The target was a transposase IS200-like domain-containing protein from Gammaproteobacteria, and the binder was a 71-residue minibinder. All structures and binding effects described here were predicted by a model, and none was measured in an experiment.

Target sequence: MTNIRRYPANNQPIFITAVCYRRKPILAGASEKELLLSVMREVKANITFRMLAYAVLDDHFHWLILPEPDNDFSGIVQSVKLRFTHRWKREHNANQPVTLWQRRFWDHLIRDTDDLHRHMDYIHYNPVKHRLVSDPAAYPWSSFLAHQAKGRYPKGWGVQQAPDSIKALNFE

Starting binder: MENKFLLKLLEELLEMYEEAKKNEKGRERAERKIMDQANIISELFDVPLQGETAEEVIKKVREEIEKLKKQ

Folding the sequences together gives this model.
Amino acid sequence: MTNIRRYPANNQPIFITAVCYRRKPILAGASEKELLLSVMREVKANITFRMLAYAVLDDHFHWLILPEPDNDFSGIVQSVKLRFTHRWKREHNANQPVTLWQRRFWDHLIRDTDDLHRHMDYIHYNPVKHRLVSDPAAYPWSSFLAHQAKGRYPKGWGVQQAPDSIKALNFE
Amino acid sequence: MENKFLLKLLEELLEMYEEAKKNEKGRERAERKIMDQANIISELFDVPLQGETAEEVIKKVREEIEKLKKQ
């Protein structure tokens, strides 16, 4: 289904949360997280958009992306979900229909510079929020280390406490 | 037109810089924030905002604003 929800010509970044069906931890294994990242790379190679930040958790993922103007960003999310499900079924020898994803996803159009920064921080802190690690730098399935290598996060960021910018926020 | 949001973000950076110049207290922190945000905007929108100082970055922010206003 195309063109139902066109991205406005404002060229705004979008924060996205996609959730596994009934919050089952389908992505809990390292192999499933790596599979999803591989699928994301394949979709990005075929559909032009920019991925500023991401995190893959056990039962959901977050993106911060900039699609092309007029691009239906729902189509990008759907392509990832469908391709992941196809490859997951093949690797698990599942011949029957399977539902891995909630049908709807959450999206938020970024409003300004502080909003952009806040959502990026939320993504990168999310593995600590979910107690998967105690240090964002220890989590391999997010964009945190790439941003830290670019000087965007000091040592110790997110280790002792949640950053003030995202304290008490819940985008999932 | 399609870059209205980018223009908004760039104008916010310029405003932060001009405000920081009026108050030496916290200027260094504000300039660091400008540098960090410009770096992210530069990557996300693929526009050239590189600089070693906030002044250099803001010069490029102004140039990009002028470019967008002519579109």

The target's site combined a hydrophobic patch (Pro13, Leu52, Leu66, Leu116 and Met120) with polar surroundings, including the basic Arg50, Lys150 and Arg152. The binder's second helix covered this patch, while its first helix lay along target residues Ile110 to Thr113. Each round mutated the best design so far, called the parent.

Round 1 tested F5S, which was predicted to weaken binding greatly. In the first helix, Phe5 had rested against the target's Gln12, Pro13, Ile110 and Arg111. The mutant could not be placed reliably, probably because serine is too small to span those two loops.

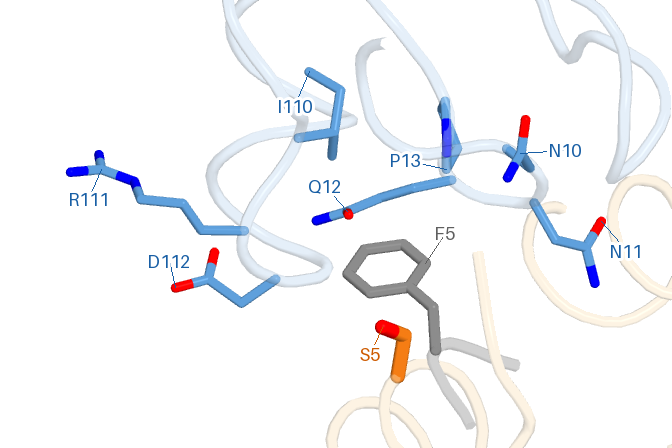
F5S near target Gln12, Pro13, Ile110 and Arg111, with the old side chain gray, the new one orange and target residues blue. Here and below, any dashes link polar atoms that lie close in one sampled model; only those that persist from model to model count as bonds in the text.

In round 2, I40L made the design far less likely to bind, by the model. Leucine at this second-helix position still touched target Leu116, Met120 and Arg152 but exchanged Leu52 for His117, and binder Asn39 lost a hydrogen bond to target Arg152. These modest shifts did not readily explain so large a drop.

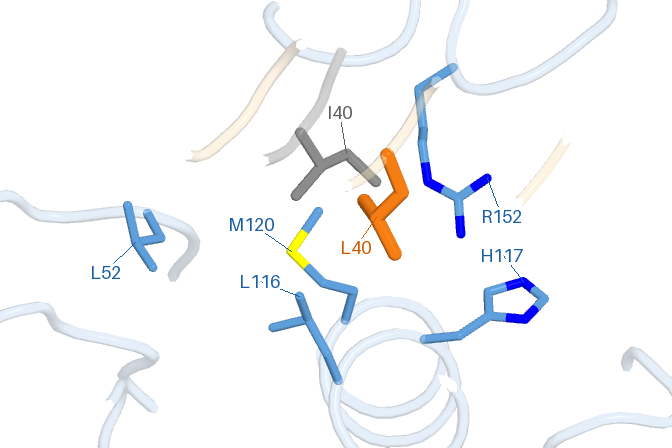
I40L among target Leu52, Leu116, His117, Met120 and Arg152.

Round 3 combined K33R/Q37N/F45M, giving what was expected to be a much weaker binder. The parent's Lys33 had formed a salt bridge with target Asp114, its Gln37 had hydrogen-bonded to target Thr113, and its Phe45 had covered target Pro13 and Leu66. No dependable complex emerged, and the blame could not be divided.

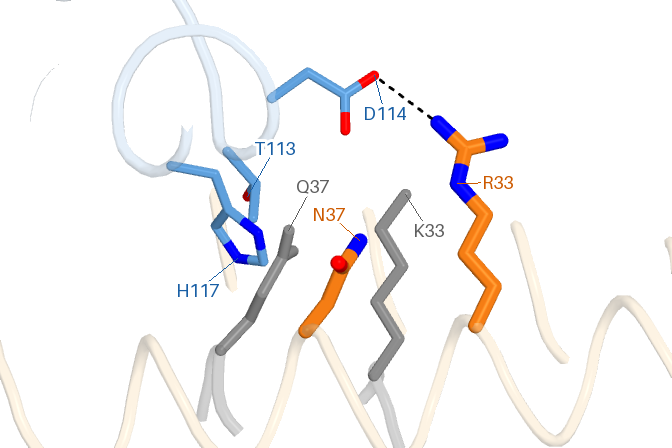
Q37N and K33R beside target Thr113, Asp114 and His117.

E2V/E43D/F45R, in round 4, was predicted to weaken binding sharply and left the binder's placement uncertain. Binder Glu2 had only grazed the target, but Glu43 had paired with target Lys150 and Arg152. Aspartate shortens that reach, and arginine at 45 brings charge to a nonpolar surface, so either might have contributed.

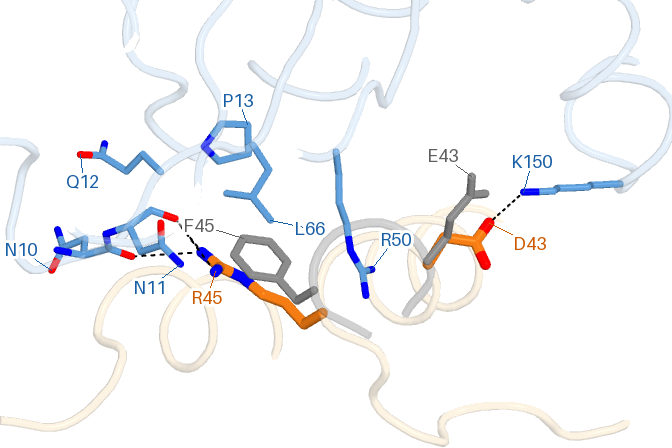
E43D and F45R with target Pro13, Arg50, Leu66 and Lys150.

With I40D in round 5, the model judged binding far less likely. Asp40 made a hydrogen bond to target His117 and a salt bridge to Arg152, but left Leu52 and Leu116. The binder's Asn39 and Glu43 also lost their polar bonds to that arginine. The new charge apparently cost hydrophobic packing while competing for an occupied partner.

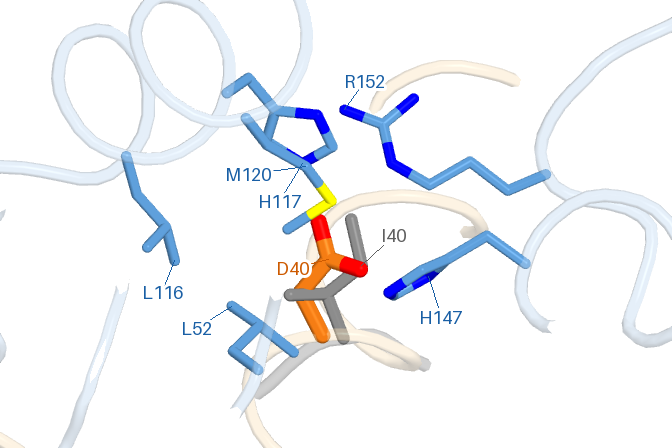
I40D among target Leu52, Leu116, His117, Met120 and Arg152.

Round 6 introduced E12K/I40Y/E43Q and was expected to yield a weaker binder. Lys12 lost the hydrogen bonds that glutamate had made to target Thr113. Tyr40 touched target Leu116 and His117 but no longer Leu52 or Met120, and neutral Gln43 gave up the salt bridges to target Lys150 and Arg152. Each loss was a plausible cause.

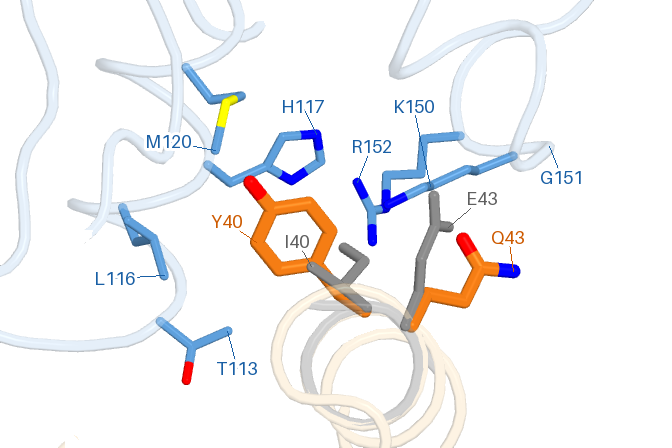
I40Y and E43Q near target Leu116, His117, Lys150 and Arg152, with the old binder overlaid on the new pose.

Round 7 tested Q37S, which was predicted to strengthen binding. Gln37, on the second helix, had leaned on target Thr113 and hydrogen-bonded to it, whereas serine bonded to target His117, a helical turn farther along. Its short hydroxyl side chain may have fitted between the helices more easily, with less flexibility to lose on binding. This design became the parent.

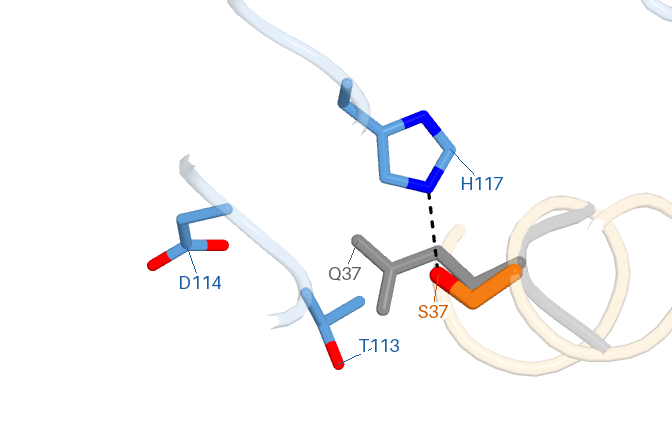
Q37S beside target Thr113, Asp114 and His117.

In round 8, F5Y/D36N/I40Q was much less likely to bind, by the model, which found no trustworthy arrangement for the pair. Binder Asp36 had scarcely reached target His117, while Phe5 and Ile40 had both been well packed. Added polarity at those two positions was the likelier cause, though neither mutation was tested alone.

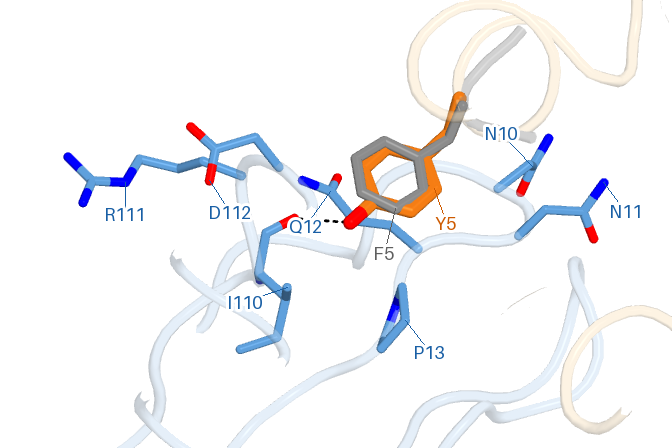
F5Y near target Gln12, Pro13, Ile110 and Arg111.

Round 9 combined E2K/N39D/I40L, giving what was expected to be a stronger binder. Lys2 made no lasting contact. Asp39 replaced asparagine's hydrogen bonds to target Arg152 with a salt bridge, a natural match for this basic edge. Leu40 again exchanged target Leu52 for His117, but now binder Glu43 reached Leu52.

Because I40L alone had fared badly, its effect seemed to depend on neighbors such as the binder's Ser37 and Asp39, and no single mutation could take the credit. All three were carried into the new parent.

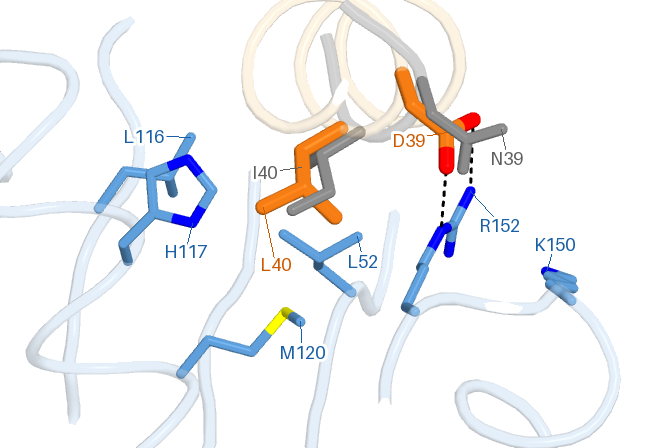
I40L and N39D with target Leu52, Leu116, His117, Met120 and Arg152.

L44F, in round 10, was predicted to leave binding about unchanged. Binder Leu44 had sat against target Pro13, Leu52 and Leu66. Phenylalanine kept these and added packing with Arg50, Leu64 and Ile65, while binder Glu43 lost touch with target Leu52. Wider contact brought no clear benefit, so the parent was retained.

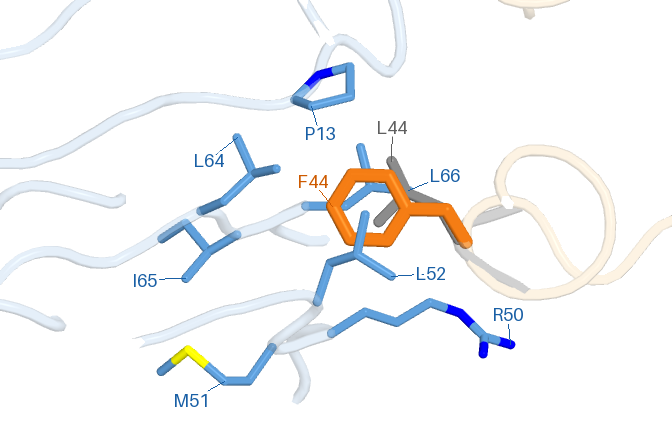
L44F against target Pro13, Arg50, Leu52, Leu64, Ile65 and Leu66.

Round 11 introduced L13T/D36Y/D46Y, which the model found about as likely to bind as the parent. All three positions had been marginal, and Thr13 made no stable contact. Tyr36 lay against target His117 and Arg152, and Tyr46 hydrogen-bonded to target Arg50, but binder Ser37 lost its hold on target Thr113 and His117. Gains and losses may have canceled, and the mutations were not kept.

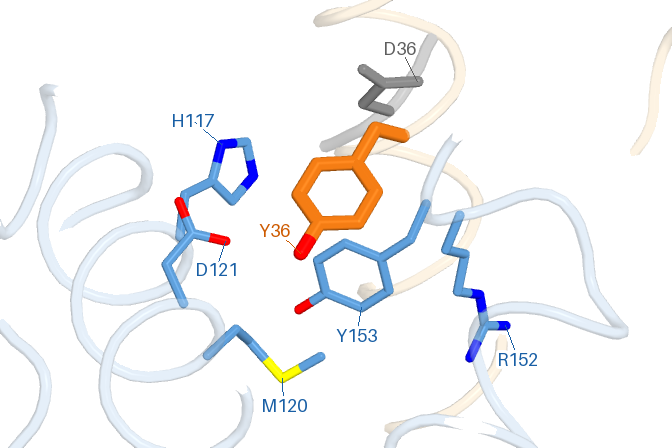
D36Y near target His117, Met120 and Arg152.

For E24P/E43D/F45R in round 12, the prediction was much weaker binding. Asp43 preserved the salt bridges to target Lys150 and Arg152, though not the Leu52 contact. Arg45 merely brushed target Asn11 and Leu66 and left Pro13. Losing the aromatic packing seemed the likeliest cause, although Pro24, in a binder loop away from the interface, could have affected the fold.

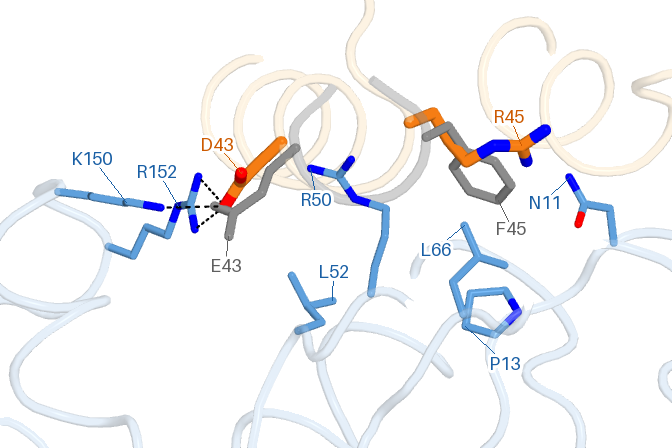
E43D and F45R with target Asn11, Pro13, Leu66, Lys150 and Arg152.

Round 13 tested K22R/L44R/F45R, which was expected to be a far weaker binder and could not be positioned with confidence. Binder position 22 had been outside the interface, but Leu44 and Phe45 had both covered target Pro13 and Leu66. Burying two charged side chains there would probably be costly.

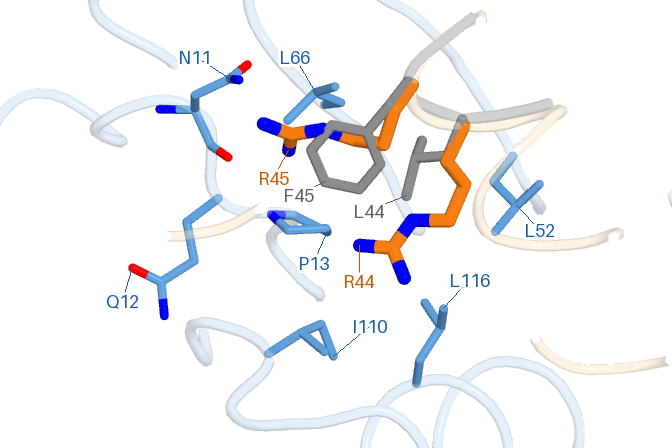
L44R and F45R near target Pro13, Leu52 and Leu66, with the variant overlaid on the earlier design's pose.

In round 14, L9Q/E43M/F45Y was predicted to weaken binding. Gln9 gained a hydrogen bond to the backbone of target Thr113, but binder Glu12 lost its bonds to that residue. Met43 gave up the salt bridges to target Lys150 and Arg152, and Tyr45 bonded to the backbone of target Asn11 while leaving Pro13. The new hydrogen bonds apparently did not repay these losses.

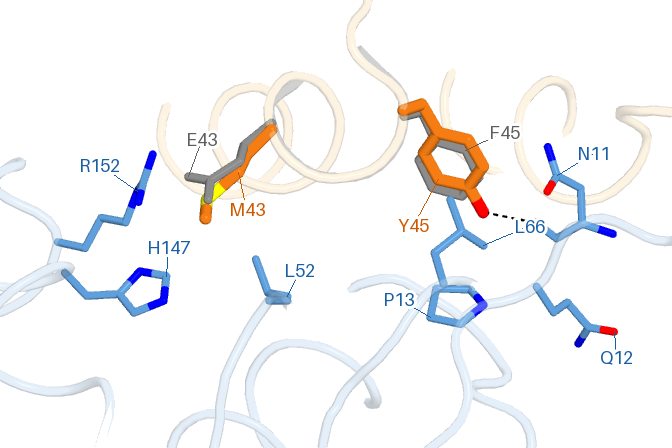
E43M and F45Y with target Asn11, Pro13, Leu52, Leu66 and His147.

S37L/D39N/L40I, in round 15, made binding less likely, by the model. Leu37 touched target Thr113 and His117 but could not supply serine's hydrogen bond. The other two mutations restored the starting residues, so the salt bridge from position 39 to target Arg152 gave way to hydrogen bonds. The result was consistent with these neighboring positions working as a set.

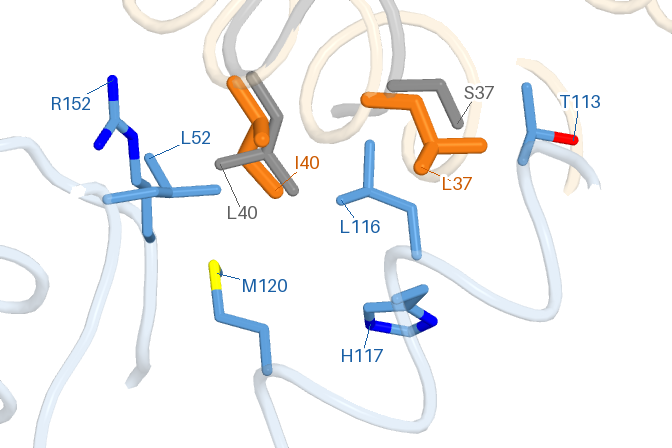
L40I and S37L among target Leu52, Thr113, Leu116, His117 and Met120.

Round 16 combined L9M/E12A/D39H and was expected to give a weaker binder. Met9 kept contact with target Thr113 but not Asp112, Ala12 lost the hydrogen bonds to target Thr113, and His39 hardly reached target Arg152. Removing polar anchors from both helices probably accounted for the decline.

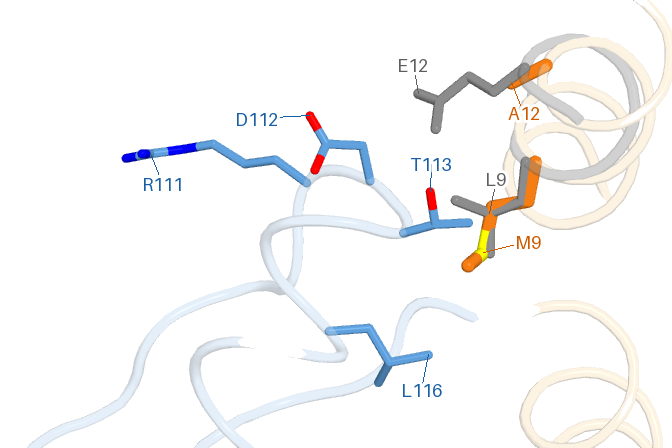
L9M and E12A beside target Arg111, Asp112 and Thr113.

The best design was the parent from round 9, which carried E2K/Q37S/N39D/I40L. It was predicted to bind far more strongly than the starting design, with a confidently modelled interface.

Final binder: MKNKFLLKLLEELLEMYEEAKKNEKGRERAERKIMDSADLISELFDVPLQGETAEEVIKKVREEIEKLKKQ

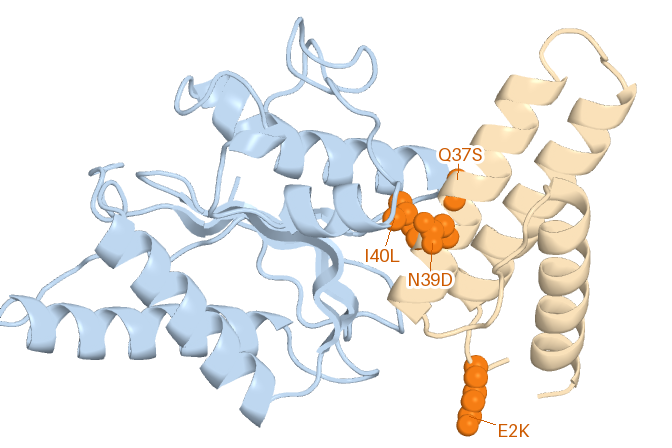
The final complex, with the target pale blue, the binder pale orange and side chains that differ from the start as orange spheres.

Against this target, the predictions favored a hydrophobic set of binder side chains: phenylalanine at 5 against target Pro13 and Ile110, an aliphatic residue at 40 over target Leu116 and Met120, leucine or phenylalanine at 44 on target Leu52, and phenylalanine at 45 on target Pro13 and Leu66. Leucine at 40 was favored only in a design that also had Ser37 and Asp39.

Around these, the preferred design had a small hydrogen-bonding residue at 37 for target His117, glutamate at 12 for target Thr113, and acids at 39 and 43 facing the target's Lys150 and Arg152 edge, although the evidence for 12, 39, 43 and 45 came from combined mutations. The predictions argued against shrinking binder Phe5, placing charge at 40, 44 or 45, or removing those acids, and they gave no clear reward for extra aromatic bulk at the rim.